Shaping a minibinder against a chemoreceptor zinc-binding domain protein

The site poses a problem of mixed chemistry. Its largely helical surface sets tryptophans and leucines among glutamates, glutamines and serines, so a binder has to cover greasy side chains without stranding their polar neighbors. The target is a chemoreceptor zinc-binding domain-containing protein from Pseudomonadota, and the binder has 92 residues. Every structure and every effect on binding described here comes from computation, not experiment.

Target sequence: MVDNNPSDATHTVESLELAQSVWQQSSVILWNLQLYASLVIEQTELYKQQLKRKSLKATAKSRSGFVSFLEWADQYAAHIAQYHDLLNSDACSYRISLDMYKQLRHALVVQVVSDTRRMQAAANQLSTITGNNFLLNRWVTELIKLIRLDFAQQYH

Starting binder: MSSVRRILELLRSGASSEEIIAAIKAFIRRMGERFAENPELRPEALEIVKEAARILRRIELEAAEGKRPDVRYYERRLIKRFGPKAFDLDDD

The starting design has no reliably modelled position on the target. Each mutant is made from the best design so far and compared with it, and all changes are in the binder.

The first mutant changes isoleucine 21 to alanine and arginine 29 to leucine, both in helix 2. It is predicted to be the weaker binder. One change trims a hydrophobic side chain and the other removes a charge, but neither design docks convincingly, so contacts cannot explain the difference. The starting design stays.

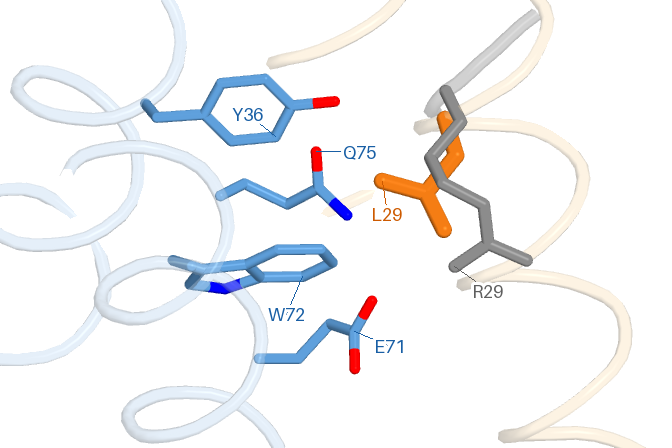
Arginine 29 to leucine with target Tyr36, Glu71, Trp72 and Gln75, the old side chain in gray, the new one in orange and target residues in blue. Throughout, dashed lines are the polar contacts of just the one model drawn; the text counts only contacts that most of the models share.

The mutant with valine 71 to proline, in helix 4, is predicted to show stronger binding than the starting design. The binder now takes up a defined position, although Pro71 itself makes no consistent contact with the target. Proline restricts the backbone, so the benefit may come indirectly through the binder's own shape. Pro71 is carried forward.

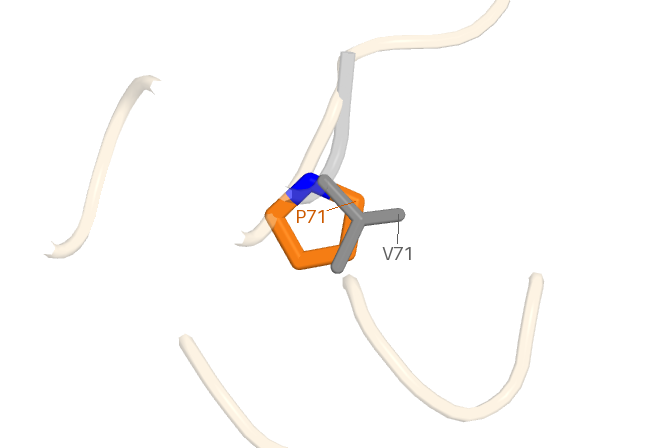
Valine 71 to proline, with the old binder superimposed on the new pose and no target residue near enough to draw.

Given glycine 32 to alanine, in helix 2, the mutant is expected to fall short of the best design so far. The backbone of Gly32 hydrogen bonds to target Trp31, and with alanine the docking becomes uncertain. A side chain here may hinder the close approach that this bond requires. Glycine stays.

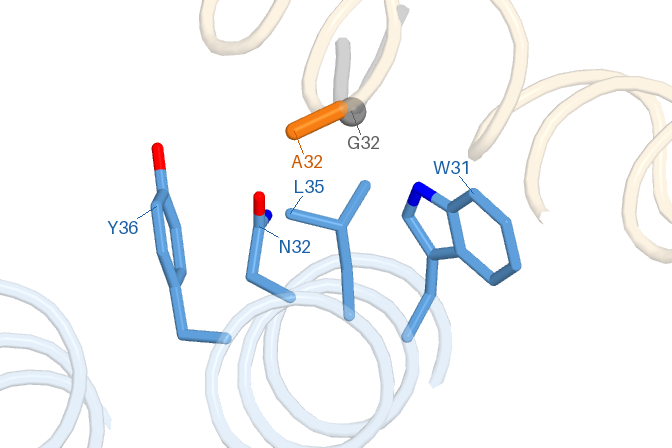
Glycine 32 to alanine, with target Trp31, Asn32, Leu35 and Tyr36.

Should the binder carry alanine 36 to glutamate, one turn along the same helix, its predicted affinity falls sharply. Ala36 rests against target Val28, whereas the glutamate mutant finds no dependable placement. A methyl group suits a valine neighbor, and a longer, charged side chain probably costs both room and hydration. The change is dropped.

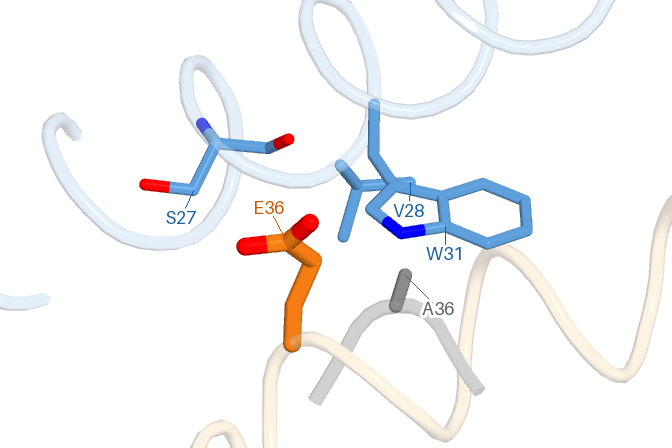
Alanine 36 to glutamate, with target Ser27, Val28 and Trp31.

The next mutant changes arginine 57 to glycine, in helix 3, and is modelled as the stronger binder. Arg57 lies against target Leu46 and Tyr47, while glycine only grazes target Gln43 and Leu46. Elsewhere, binder Lys25 gains a hydrogen bond to target Ser68, binder Leu46 meets target Trp31, and binder Lys50 meets target Glu42, though binder Arg54 leaves target Leu46. Removing the long side chain plausibly lets the helices settle into a better overall fit. Gly57 joins Pro71.

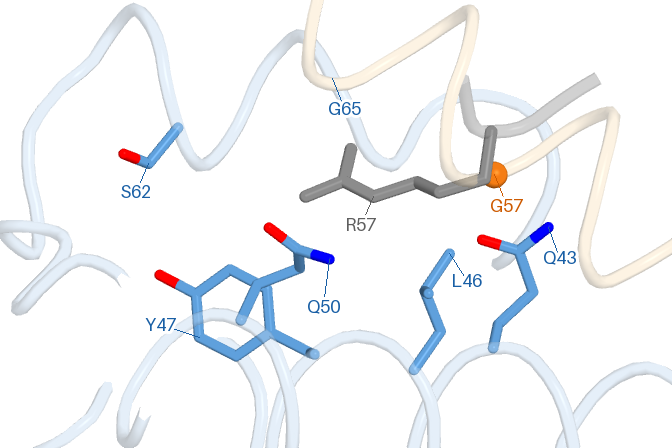
Arginine 57 to glycine, with target Gln43, Leu46, Tyr47, Gln50, Ser62 and Gly65.

The mutant with arginine 42 to leucine, also in helix 3, is predicted to bind far more weakly than the best design so far. Arg42 hydrogen bonds to target Ser27 and lies against target Trp31, and with leucine the model no longer settles on a placement. Leucine could offer the ring a hydrophobic surface, but it has no hydrogen-bond donor for the serine. Arginine stays.

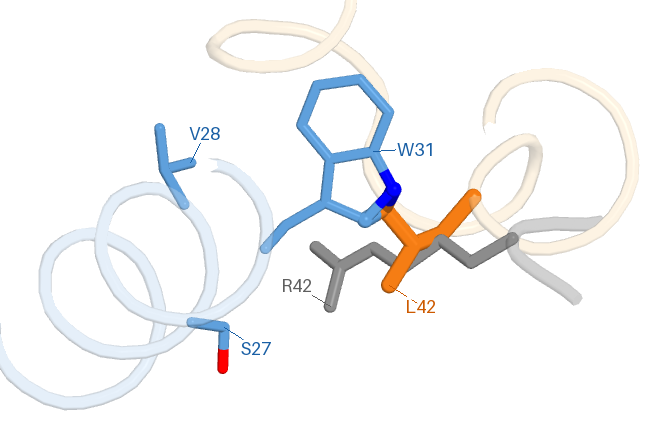
Arginine 42 to leucine, with target Ser27, Val28 and Trp31.

Given arginine 42 to lysine, the mutant is expected to fall short of the best design so far. Lysine keeps the positive charge and the contact with target Trp31 but loses the hydrogen bond to target Ser27. Together with the leucine result, this suggests that a long cation does part of the job, while arginine's flat guanidinium group serves both ring and serine. Arg42 is retained.

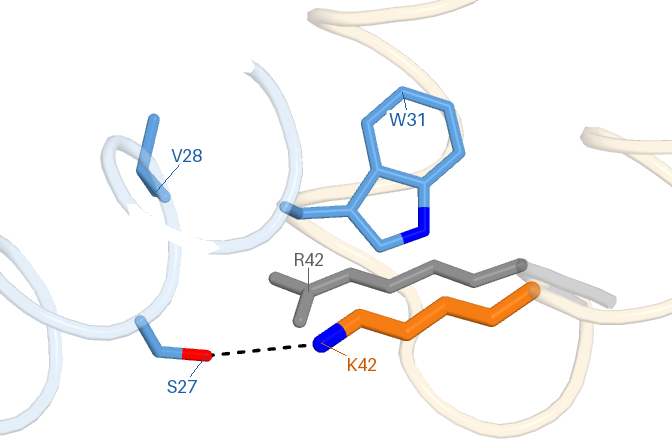
Arginine 42 to lysine, with target Ser27, Val28 and Trp31.

With glycine 57 to proline, predicted affinity drops steeply. The light touch of Gly57 on target Gln43 and Leu46 gives way to a complex with no trustworthy arrangement. Proline lacks the amide hydrogen needed within a helix and probably distorts helix 3, which runs along the interface. Gly57 remains.

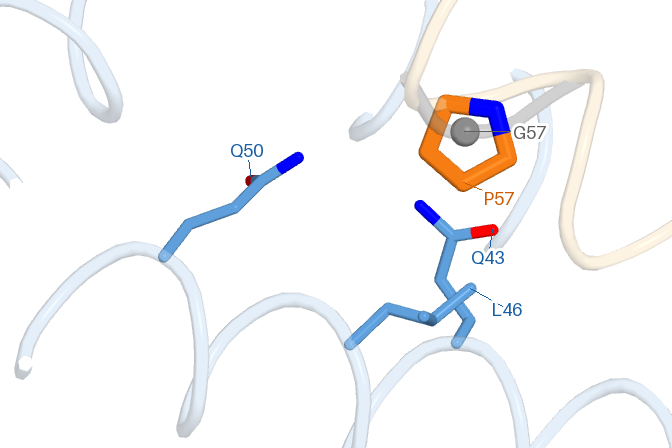
Glycine 57 to proline, with target Gln43, Leu46 and Gln50.

A mutant with alanine 45 to arginine, in helix 3, is computed to be the weaker binder. Ala45 sits against target Trp31, but arginine holds no lasting contact. Binder Val49 also loses target Leu39, binder Leu61 loses target Gln50, and the salt bridge from binder Glu65 to target Lys54 breaks. Losses spread this far suggest that the bulky side chain shifts the whole helix. Alanine stays.

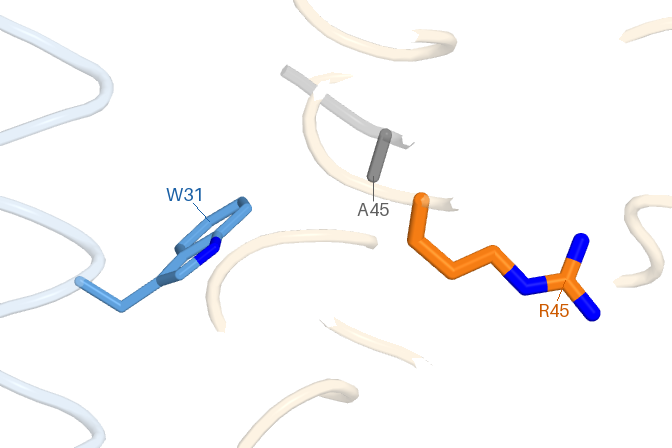
Alanine 45 to arginine, with target Trp31.

Changing lysine 25 to proline, in helix 2, is expected to weaken binding. Lys25 hydrogen bonds to target Ser68, forms a salt bridge with target Glu71 and lies against target Trp72. Proline still touches the glutamate and the tryptophan, and binder Leu56 gains contact with target Ser68, but both polar bonds disappear. The amino group seems to supply something that simple packing cannot replace, and Lys25 is kept.

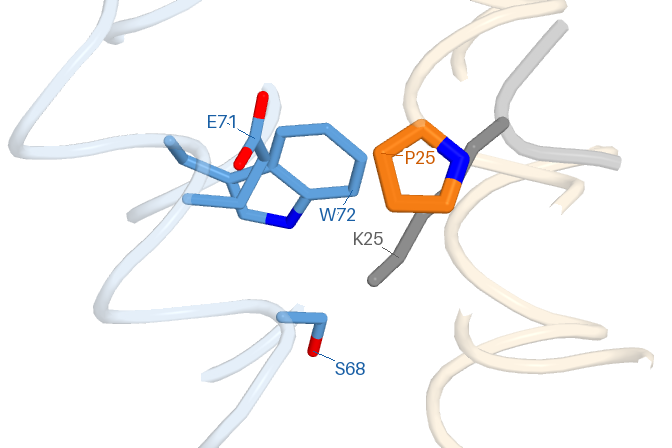
Lysine 25 to proline, with target Ser68, Glu71 and Trp72.

Given lysine 50 to arginine, in helix 3, the mutant is expected to trail the best design so far. Lys50 lies against target Glu42, and arginine keeps that contact while adding a salt bridge to it. The contacts do not explain the decline, a reminder that an added ion pair need not improve a design. Lysine stays.

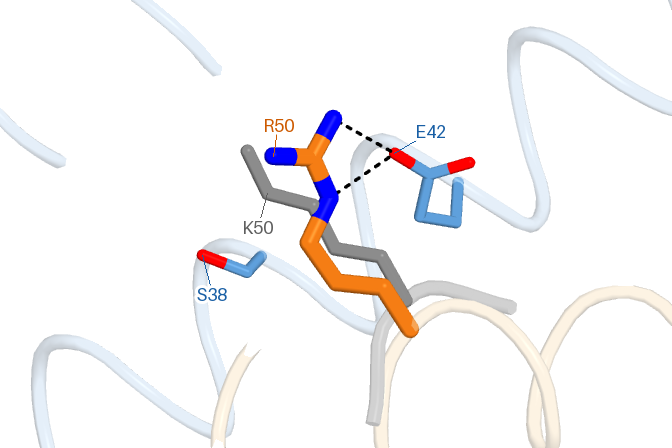
Lysine 50 to arginine, with target Ser38 and Glu42.

Should the binder carry both glutamate 37 to arginine in helix 2 and leucine 46 to valine in helix 3, its predicted affinity falls. Position 37 has no regular target partner with either charge. Binder Leu46 rests on target Trp31 and Gln34, whereas valine only brushes the tryptophan, and the bridge from binder Glu65 to target Lys54 is lost. The shorter reach is a plausible cause, but this mutant cannot separate the changes. Neither is kept.

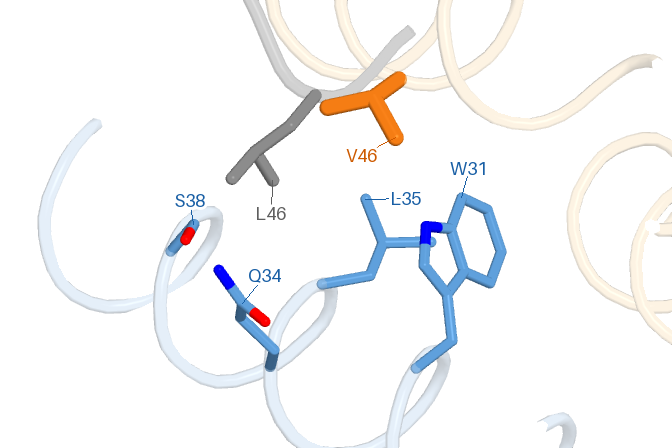
Leucine 46 to valine in the double mutant, with target Trp31, Gln34, Leu35 and Ser38.

The mutant with alanine 64 to glutamine, in helix 3, is modelled as neither stronger nor weaker. Ala64 touches target Lys61, while glutamine touches target Gly65, which binder Glu60 no longer reaches. This looks like an even trade of contacts along a target loop. Ala64 stays.

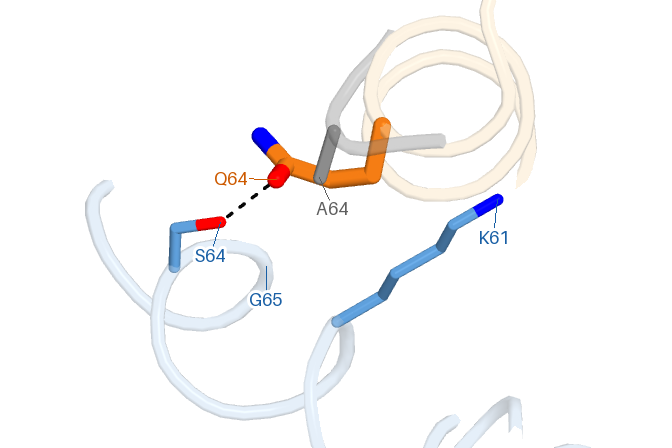
Alanine 64 to glutamine, with target Lys61, Ser64 and Gly65.

The mutant with leucine 46 to valine on its own is predicted to bind more weakly than the best design so far. Valine keeps target Trp31 but gives up target Gln34, and binder Ile28 loses target Leu39. New contacts do not compensate: binder Ala36 reaches target Trp31, binder Leu56 reaches target Ser68, and the backbone of binder Ala53 hydrogen bonds to target Gln43. Valine is thus enough to cause a decline, perhaps because it is shorter and less suited to a helix. Leucine stays.

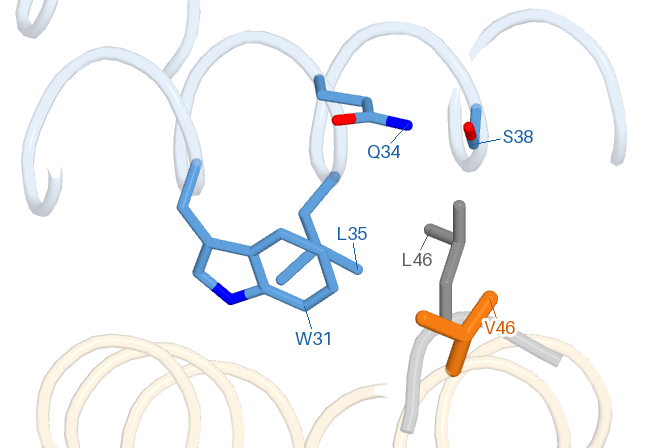
Leucine 46 to valine alone, with target Trp31, Gln34, Leu35 and Ser38.

Given phenylalanine 35 to alanine in helix 2 and leucine 56 to valine in helix 3, the mutant is expected to surpass the best design so far by a wide margin. Phe35 hardly reaches target Trp31, yet alanine sits against it, and Val56 keeps the leucine's contact with target Trp72. Binder Ala53 gains target Leu39 and Trp72, and binder Glu60 gains target Ser68, although binder Glu65 loses its bridge to target Lys54. Less bulk may let the helices draw closer to the tryptophans, but neither change can be credited alone. Both are carried forward.

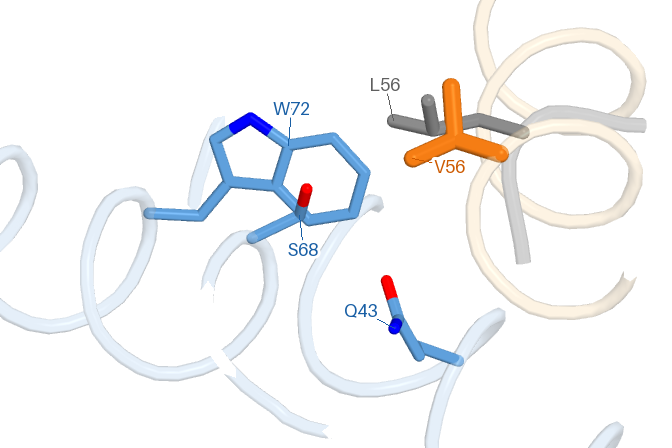
Leucine 56 to valine, with target Gln43, Ser68 and Trp72.

With glycine 32 to isoleucine and glycine 57 to leucine, predicted affinity falls a long way. Ile32 touches target Leu35 and Tyr36, but the backbone hydrogen bond to target Trp31 is gone. Leu57 presses against target Gln43, Leu46 and Trp72, while binder Ile28 and Ala53 both lose target Leu39. The larger side chains may prop the surfaces apart, though their separate shares are unknown. Both glycines stay.

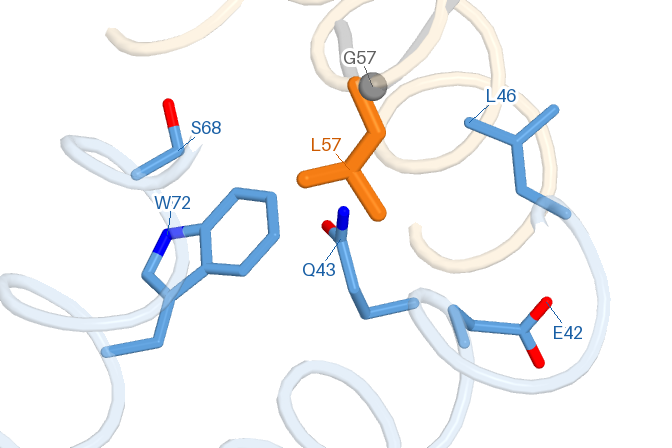
Glycine 57 to leucine, with target Glu42, Gln43, Leu46, Ser68 and Trp72.

The best design overall carries valine 71 to proline, arginine 57 to glycine, phenylalanine 35 to alanine and leucine 56 to valine. It is predicted to bind far better than the starting design, with a confidently modelled interface.

Final binder: MSSVRRILELLRSGASSEEIIAAIKAFIRRMGERAAENPELRPEALEIVKEAARIVGRIELEAAEGKRPDPRYYERRLIKRFGPKAFDLDDD

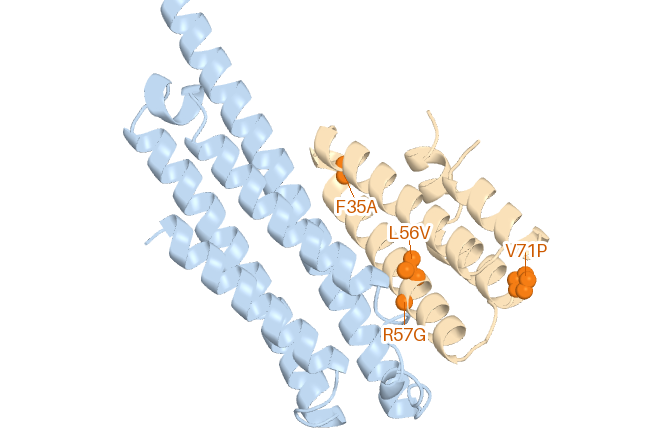
The whole final complex, with the target in pale blue, the binder in pale orange and side chains that differ from the start as orange spheres.

The predictions favor a close fit of binder helices 2 and 3 around the target's hydrophobic residues. Target Trp31 is met by the backbone of binder Gly32 and by binder Ala35, Arg42 and Leu46, with leucine preferred to valine at 46. Target Leu35, Leu39 and Trp72 are covered by compact aliphatic side chains from binder Ile28, Val49, Ala53 and Val56. Small residues are favored at binder positions 32, 36, 45 and 57.

Around this core, the predictions favor particular polar partners: binder Arg42 for target Ser27, and binder Lys25 for target Ser68 and Glu71. In the final model, binder Lys50 and Arg54 also form salt bridges with target Glu42, and binder Glu60 hydrogen bonds to target Gln43 and Ser68, though positions 54 and 60 remain untested. The predictions argue against bulk or charge at the small positions, proline at binder 25 or 57, and assuming that a similar residue will do, since even exchanging lysine and arginine at 42 or 50 weakens modelled binding.